# Antibody variants against a Bacillaceae dienelactone hydrolase family protein

The binder covers a mixed, highly charged surface on a dienelactone hydrolase family protein from Bacillaceae. One side is a helical face bearing lysines, glutamates and a tyrosine. Beside it run a short strand and a loop that presents histidine, lysine, glutamate and isoleucine in succession, with another helix at the edge. All structures and binding changes described here are computed predictions rather than experimental observations.

Target sequence: MMKNHNMAIVLVHEIYGVNEHMKYMKEILSKLGIDIICPNLLHKEIPYSYSEEEFAYENFTQNVGFEKGVQQINQVIAELKQQYRRVGVIGFSIGATIAWLCGENKICDFVIGCYGSRIRDFERMSYSYVH

Starting antibody Fv: VH: EVKLQQSGAELARPGTSVKLSCKASGYTYTSAYFQWIKQRPGQGLEWIGAVSPYDGDTRFSQKFKGKATLTADKSSSTAYMQLSSLSSEDSAVYFCARTRYDIVVYDGDFLAYWGQGTSVTVSA VL: DIVMTQSQKFMSTSIGDRVSITCKASQNVYYFLAWYQQKPGQSPKLLIYSASNRYTGVPDRFIGSESGTDFTLTISNMQSEDLADYFCQQSFSSLRAFGAGTKLELK

In silico complex, binder last:
Amino acid sequence: MMKNHNMAIVLVHEIYGVNEHMKYMKEILSKLGIDIICPNLLHKEIPYSYSEEEFAYENFTQNVGFEKGVQQINQVIAELKQQYRRVGVIGFSIGATIAWLCGENKICDFVIGCYGSRIRDFERMSYSYVH
Amino acid sequence: EVKLQQSGAELARPGTSVKLSCKASGYTYTSAYFQWIKQRPGQGLEWIGAVSPYDGDTRFSQKFKGKATLTADKSSSTAYMQLSSLSSEDSAVYFCARTRYDIVVYDGDFLAYWGQGTSVTVSA
Amino acid sequence: DIVMTQSQKFMSTSIGDRVSITCKASQNVYYFLAWYQQKPGQSPKLLIYSASNRYTGVPDRFIGSESGTDFTLTISNMQSEDLADYFCQQSFSSLRAFGAGTKLELK
Repeated sequence: MMKNHNMAIVLVHEIYGVNEHMKYMKEILSKLGIDIICPNLLHKEIPYSYSEEEFAYENFTQNVGFEKGVQQINQVIAELKQQYRRVGVIGFSIGATIAWLCGENKICDFVIGCYGSRIRDFERMSYSYVH
Repeated sequence: EVKLQQSGAELARPGTSVKLSCKASGYTYTSAYFQWIKQRPGQGLEWIGAVSPYDGDTRFSQKFKGKATLTADKSSSTAYMQLSSLSSEDSAVYFCARTRYDIVVYDGDFLAYWGQGTSVTVSA
Repeated sequence: DIVMTQSQKFMSTSIGDRVSITCKASQNVYYFLAWYQQKPGQSPKLLIYSASNRYTGVPDRFIGSESGTDFTLTISNMQSEDLADYFCQQSFSSLRAFGAGTKLELK
């Protein structure tokens, strides 16, 4: 980074990985002039499809877990805090739980959790805010 | 230094199969997929599919389902593509490519690294 | 599969010209679009990622831009070494796709 930026946001993806939904969210938020980072906690370049939900869930619980997920996201937040005045975290479904847990250590400036039965369809989302 | 080294040129008869390889070296860390691209003489690039060296997951363009089989060997950092039931339309240069994958600072799916290409010629 | 359309297969240009190559996606791919340059007998080389970001070592005269599903690679002050084939590629979908390519030629 050649210059400090005002705000960055870390997106925490669902059990599927960095899919079209996460890419869409990154696009939408980037149009607000905010730098968006979406770390891939699955180490899986091509995400699970929604039809692979059971495999995605098993992979998360067995190979990722909340502890490792929180650790990875906290490391990203700490690095971004050196470059940005404010750093927020937005998590989706299981990623919302990770975002919430990251908020408890108070390094980030805000946390938003997005919960809903059809987040990929953007029909309905519920939000929680933590500062 | 990241390098993708592809196997040598193939000459094959119609109806047979060939197996191409792509060996990666110089990656510090990677579960990035090996992606495969076809280019016929004087033609553009066609994405064939991709294979994960991590879990063996594969994705295929609809056009290449049933034509290409993709595998990867994690221990040798090598991916393989088998082309079956060869015809003259399969005569092309085949590239492997990979992204500059970074789990912590992910900034897009783009093919930064390309192999030198493998020429496959199918003739009667 | 998402289809990427490069409507012009060939474009004639002159050294020093400003040249714009277009690519249209069959659906939104947002900024998950890359441009590649390929010279005869060589592998493709990444030029632009995320629609508008130049890859390491790419000259400033290469400019990527987007409007909806329309993407443009502009070469300001075209040089002789820029005579090549240019391909767009989307990475929004897990099934990637390339455009058919545009060849720049001298008039």

Binder residues are marked HC for the heavy chain or LC for the light chain, and unmarked residues belong to the target. Numbering is sequential along each chain and follows no antibody scheme. At the start, the heavy chain mainly engages the loop around His43, Lys44, Glu45 and Ile46, while light-chain aromatics lie along the helix from Glu20 to Glu27. Each variant is built on, and compared with, the incumbent, meaning the best design so far.

## Serine in place of HC Tyr106

With serine in place of HC Tyr106 in CDR-H3, the modelled interface is essentially unchanged. The tyrosine has no lasting contact with the target, and the serine only grazes Lys26. HC Ile103 gains a main-chain hydrogen bond with Asn40, to no net benefit. The ring appears dispensable here, but the starting design remains the incumbent.

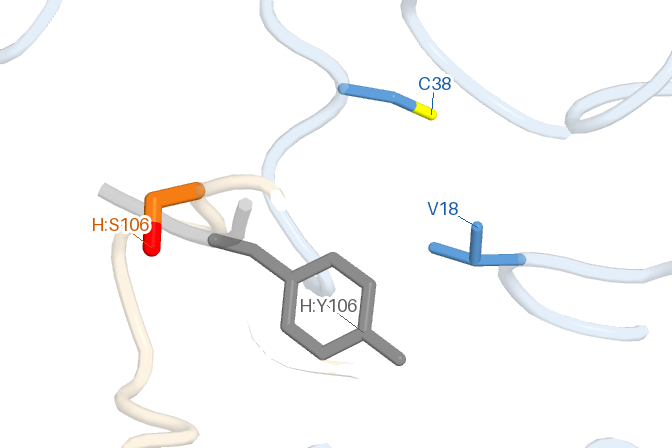
Serine in place of HC Tyr106, near target Val18 and Cys38, with the old side chain gray, the new one orange and target residues blue. Only one of the repeated predictions is pictured each time, with dashes for its possible hydrogen bonds; only those that persist from model to model count as bonds in the text.

## Threonine in place of HC Val104

Threonine in place of HC Val104, also in CDR-H3, leaves the design about level by the score. Valine brushes Pro39 and Glu79, whereas threonine, similar in shape but carrying a hydroxyl, finds no stable partner. HC Tyr54 comes to rest against His43. Swapping such a marginal contact seems to matter little, and the incumbent stays.

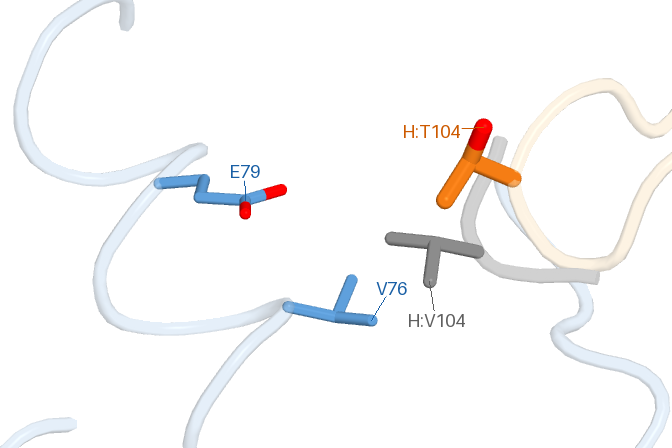
Threonine in place of HC Val104, with target Val76 and Glu79.

## Glycine in place of HC Ser31 and threonine in place of HC Val104

Glycine in place of HC Ser31, together with threonine in place of HC Val104, is predicted to bind better. In CDR-H1, the serine's hydrogen bond to the His43 backbone gives way to a main-chain hydrogen bond between glycine and Glu45. HC Thr104 only skims Glu79. Elsewhere, the HC Tyr106 backbone bonds to Lys26, and HC Thr99 loses its hydrogen bond to Glu45.

Since the threonine alone makes no difference, the glycine is the likely source of the gain, at least in this pairing. Lacking a side chain, it may let CDR-H1 settle closer to the target loop. Both replacements enter the new incumbent.

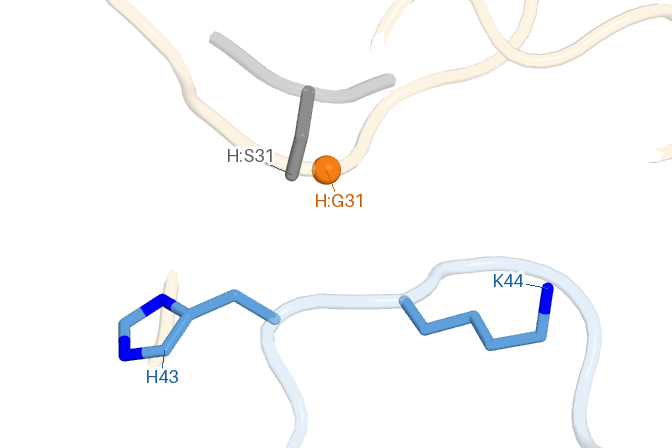
Glycine in place of HC Ser31, with target His43 and Lys44.

## Aspartate in place of HC Gly31 and threonine in place of LC Ser91

The modelled interface deteriorates with aspartate in place of HC Gly31 and threonine in place of LC Ser91. Aspartate lies against His43 and hydrogen bonds to it, but the main-chain link to Glu45 disappears. HC Gln35 also loses its bond to Glu45, although HC Thr99 regains one. In CDR-L3, the threonine preserves the backbone bond to Lys23. The larger contact changes point toward the aspartate, but the two replacements are not separated, and neither is kept.

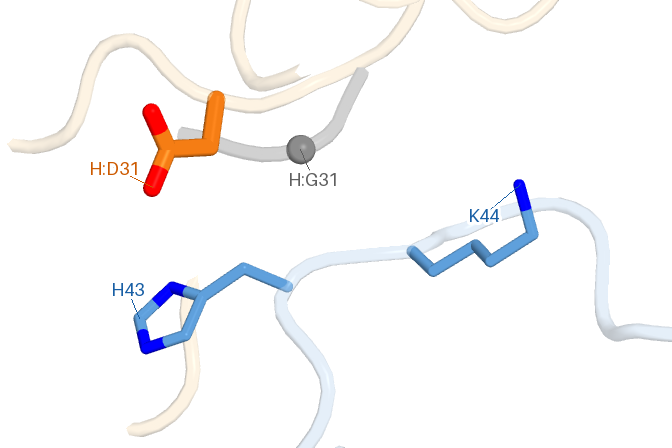
Aspartate in place of HC Gly31, with target His43 and Lys44.

## Serine in place of HC Thr104 and arginine in place of LC Phe92

A variant with serine in place of HC Thr104 and arginine in place of LC Phe92 is far inferior by the score. No reliable binding arrangement emerges, so its contacts cannot be read. In the incumbent, the threonine hardly reaches Glu79, while the CDR-L3 phenylalanine lies across Glu20 and Lys23. Trading that ring for a positive charge beside a lysine is a plausible cause, though the serine cannot be excluded. The incumbent stands.

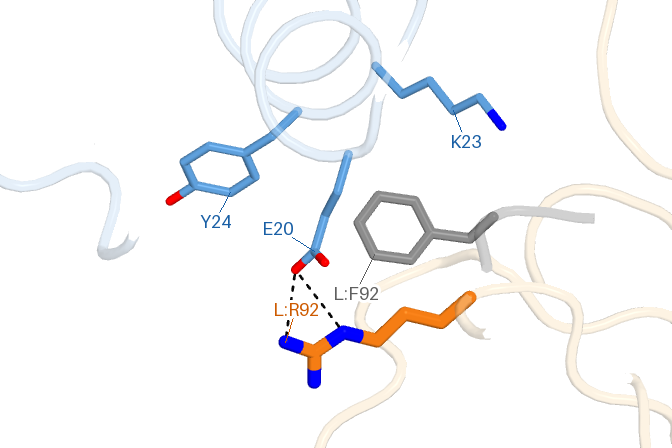
Arginine in place of LC Phe92, with target Glu20, Lys23 and Tyr24.

## Arginine in place of HC Tyr33

Arginine in place of HC Tyr33 is predicted to destabilize the complex severely, and the binder can no longer be placed with confidence. This CDR-H1 tyrosine rests against Glu45 and Ile46, hydrogen bonds to Lys44 and the Ile46 backbone, and bonds to Glu45 through its own backbone. A flexible, charged side chain probably cannot reproduce that fit and may repel Lys44. The tyrosine is retained.

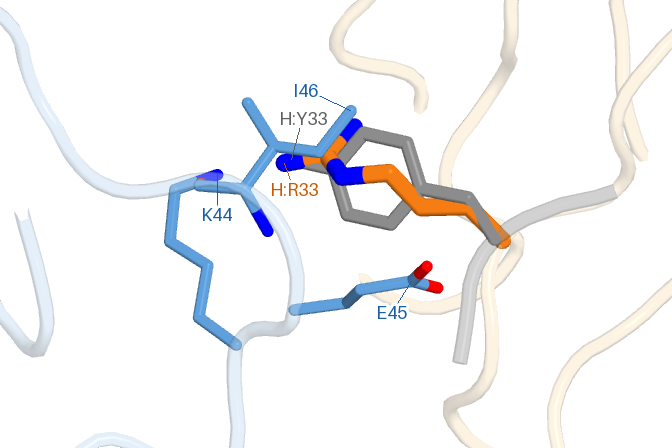
Arginine in place of HC Tyr33, with the variant laid onto the earlier design's pose beside target Lys44, Glu45 and Ile46.

## Tyrosine in place of LC Phe92

Tyrosine in place of LC Phe92 is predicted to bind worse. Like phenylalanine, it covers Glu20 and Lys23 and makes a backbone hydrogen bond to Lys23, and LC Tyr31 even gains contact with Lys26. The contacts do not explain the decline, although the added hydroxyl might lose water without finding a partner. Phenylalanine stays.

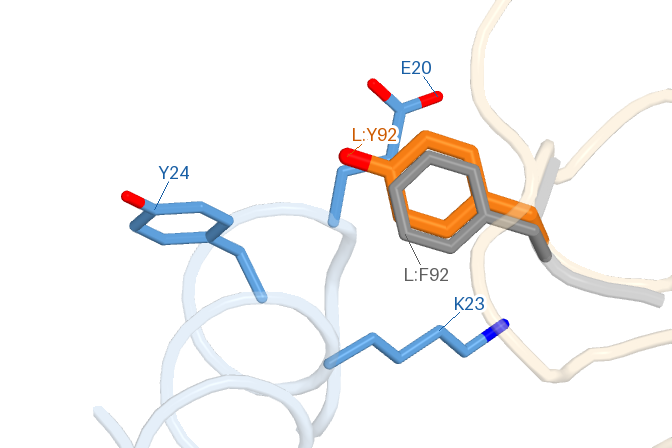
Tyrosine in place of LC Phe92, with target Glu20, Lys23 and Tyr24.

## Leucine in place of LC Phe32

With leucine in place of LC Phe32 in CDR-L1, the modelled interface deteriorates sharply. Both side chains touch Lys23, but HC Gly31 loses its bond to Glu45, and the HC Tyr106 backbone switches from Lys26 to the Cys38 backbone. A flat aromatic face may suit the long lysine side chain better than a branched aliphatic group does, and the distant changes suggest a shift in how the binder sits. The replacement is dropped.

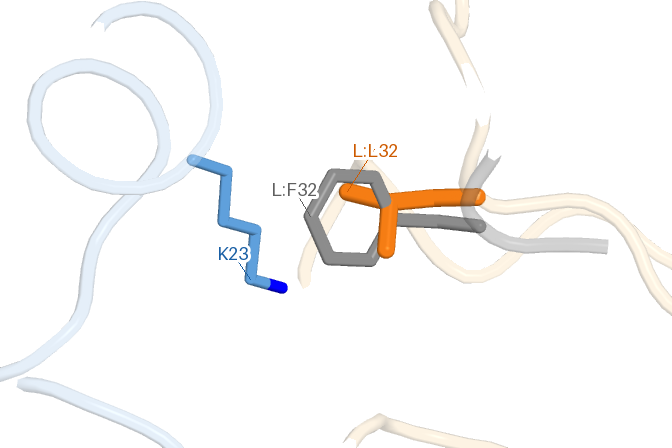
Leucine in place of LC Phe32, with target Lys23.

## Serine in place of HC Ala32 and glycine in place of HC Asp55

Combining serine in place of HC Ala32 with glycine in place of HC Asp55 is predicted to bind much worse. Alanine and serine alike make only glancing contact with Glu45. In CDR-H2, however, glycine removes the aspartate's salt bridge to Lys44 and offers no lasting contact in return. HC Tyr101 also loses its hold on Asn40 and Glu45. The missing charge pair is a reasonable suspect, but it is not tested alone. Neither replacement is kept.

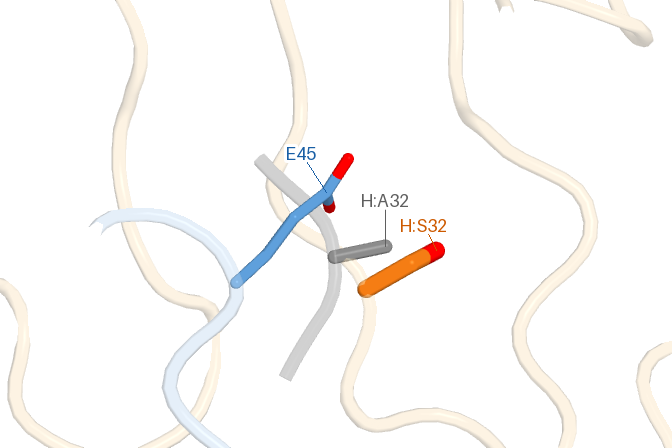
Serine in place of HC Ala32, with target Glu45.

## Isoleucine in place of HC Thr99

The modelled interface improves with isoleucine in place of HC Thr99, at the base of CDR-H3. The incumbent's threonine only just reaches Glu45, whereas isoleucine sits firmly against it. Glutamate has a nonpolar stem, which the larger side chain may cover while HC Gln35 and LC Arg96 satisfy the carboxylate.

The rest of the loop adjusts. HC Thr104 now contacts and hydrogen bonds to Glu79, HC Tyr101 leaves Glu45 and redirects its Asn40 bond to the backbone, and HC Ile103 leaves His43. This variant becomes the incumbent.

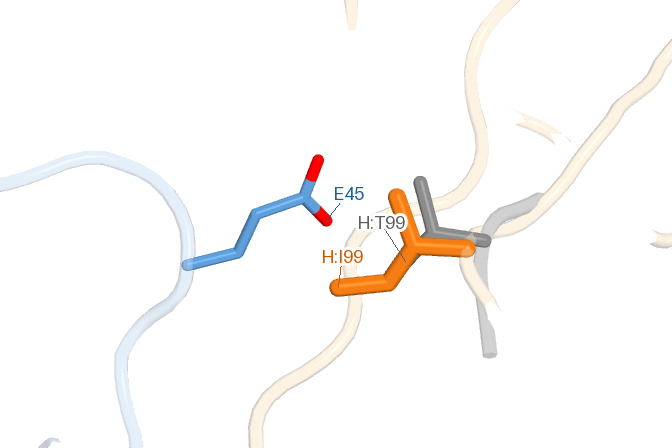
Isoleucine in place of HC Thr99, with target Glu45.

## Lysine in place of HC Ala50 and arginine in place of LC Tyr31

Lysine in place of HC Ala50, paired with arginine in place of LC Tyr31, is predicted to destabilize the complex greatly. The variant has no dependable docked position. In the incumbent, the CDR-H2 alanine lightly touches Ile46, and the CDR-L1 tyrosine lies against Lys26 and Glu27. Lysine may crowd a nonpolar spot, while arginine removes a ring and brings like charge toward Lys26. Either could be responsible, and both are discarded.

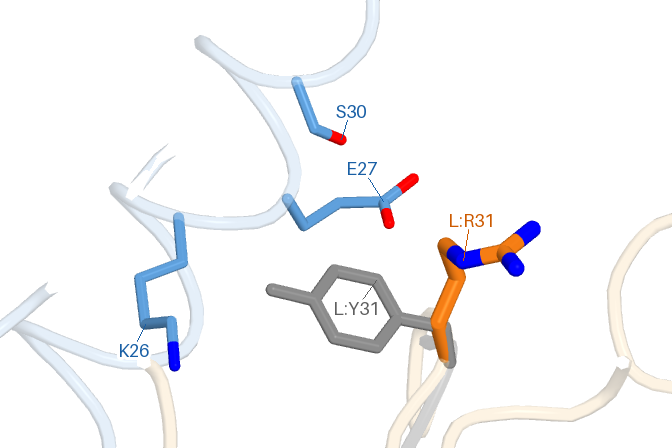
Arginine in place of LC Tyr31, with the variant laid onto the earlier design's pose beside target Lys26, Glu27 and Ser30.

## Asparagine in place of HC Tyr33 and alanine in place of HC Thr104

Asparagine in place of HC Tyr33 with alanine in place of HC Thr104 proves far inferior by the score. Asparagine still touches Glu45 and Ile46 and keeps the backbone bond to Glu45, but loses the tyrosine's hydrogen bonds to Lys44 and Ile46. Alanine touches Glu79 but cannot hydrogen bond through its side chain. HC Gly31 loses its Glu45 bond too, and new CDR-H2 contacts with Lys44 and Ile46 do not compensate. As with arginine, the result fits a need for the tyrosine's shape, although the alanine may contribute. The incumbent is unchanged.

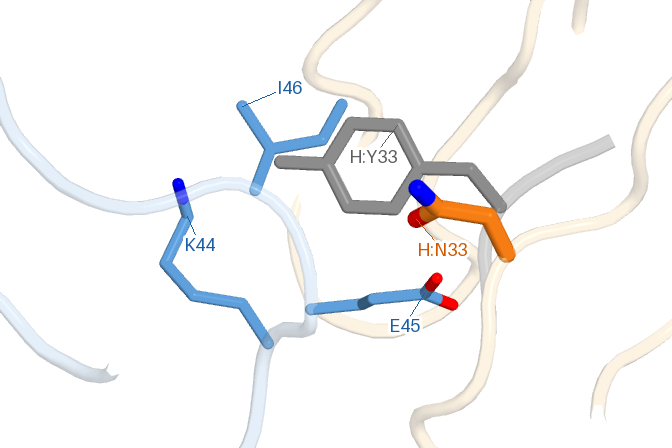
Asparagine in place of HC Tyr33, with target Lys44, Glu45 and Ile46.

## Glutamine in place of HC Arg59 and aspartate in place of LC Ser52

Glutamine in place of HC Arg59 and aspartate in place of LC Ser52 are together predicted to bind about as well as the incumbent. In CDR-H2, glutamine keeps the contact with Ile46, gives up a hydrogen bond to the Pro47 backbone and removes a positive charge near Lys44. The CDR-L2 aspartate grazes Met1, where serine has no steady partner.

HC Gly31 loses its bond to Glu45, and HC Tyr33 trades its bonds to Lys44 and Ile46 for close contact with Lys44. Reduced repulsion may offset these losses, which suggests that those hydrogen bonds are not indispensable. The pair is not carried forward.

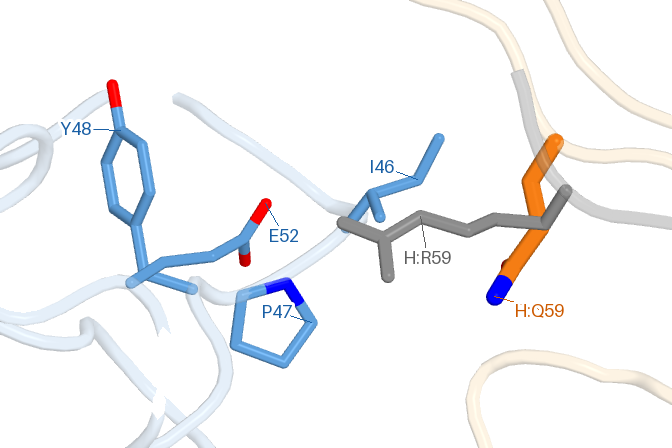
Glutamine in place of HC Arg59, with target Ile46, Pro47, Tyr48 and Glu52.

## Proline in place of LC Phe92

Proline in place of LC Phe92 is predicted to bind far worse. It still meets Glu20, but both the side-chain contact and the backbone hydrogen bond with Lys23 vanish. In CDR-H3, HC Thr104 loses Glu79 and HC Asp107 loses its bond to the Cys38 backbone. Proline's compact, rigid ring probably cannot cover the lysine and may distort CDR-L3. Phenylalanine is again retained.

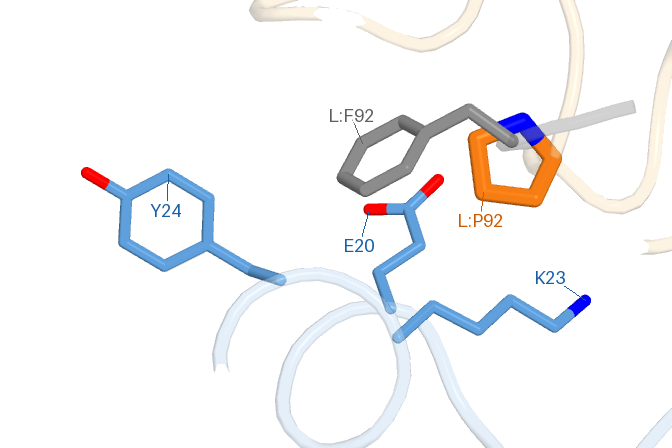
Proline in place of LC Phe92, with target Glu20, Lys23 and Tyr24.

## Aspartate in place of HC Tyr101

Aspartate in place of HC Tyr101 in CDR-H3 is inferior by the score. Tyrosine hydrogen bonds to the Asn40 backbone, while the shorter aspartate makes no persistent target contact. HC Ile103 also parts from Pro39, and HC Thr104 from Glu79, suggesting that the tyrosine helps position this stretch of the loop. The incumbent holds.

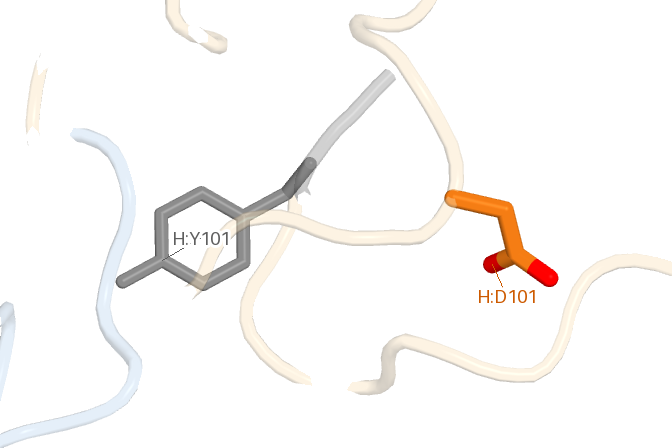
Aspartate in place of HC Tyr101, with the old binder laid onto the new pose and no target residue close enough to draw.

## The final design and what the target favors

The best design carries glycine in place of HC Ser31, isoleucine in place of HC Thr99 and threonine in place of HC Val104. It is predicted to bind far better than the start, with a confidently modelled interface.

Final Fv: VH: EVKLQQSGAELARPGTSVKLSCKASGYTYTGAYFQWIKQRPGQGLEWIGAVSPYDGDTRFSQKFKGKATLTADKSSSTAYMQLSSLSSEDSAVYFCARIRYDITVYDGDFLAYWGQGTSVTVSA VL: DIVMTQSQKFMSTSIGDRVSITCKASQNVYYFLAWYQQKPGQSPKLLIYSASNRYTGVPDRFIGSESGTDFTLTISNMQSEDLADYFCQQSFSSLRAFGAGTKLELK

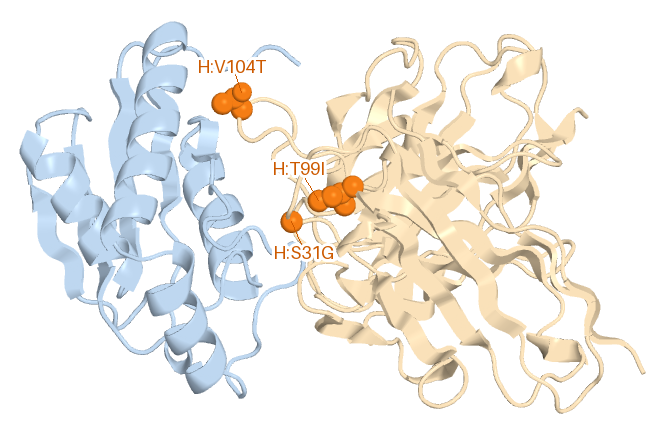
The whole final complex, with the target pale blue, the binder pale orange and side chains that differ from the start shown as orange spheres.

On the Lys44 to Ile46 loop, the predictions favor close fit backed by complementary charge: glycine at HC 31, tyrosine at HC 33, and the nonpolar bulk of isoleucine at HC 99. HC Asp55 and HC Asp57 pair with Lys44, while HC Gln35 and LC Arg96 engage Glu45, though none of these is tested alone. Further along CDR-H3, tyrosine at HC 101 reaches Asn40, and HC Thr104 bonds to Glu79 once HC Ile99 is present.

On the helix, the predictions favor aromatic faces against the charged side chains, particularly phenylalanine at LC 32 and LC 92 around Lys23. Even tyrosine is a poorer choice at LC 92. LC Tyr30 and LC Tyr31 extend the cover over Tyr24, Lys26 and Glu27, while HC Asp109 and HC Asp107 form salt bridges with Lys23 and Lys26, respectively.

HC 106 shows some latitude, as do HC 59 and LC 52 when changed together. The predictions argue against shrinking the contacting aromatics, putting proline at LC 92, or replacing a ring with positive charge near the target's lysines.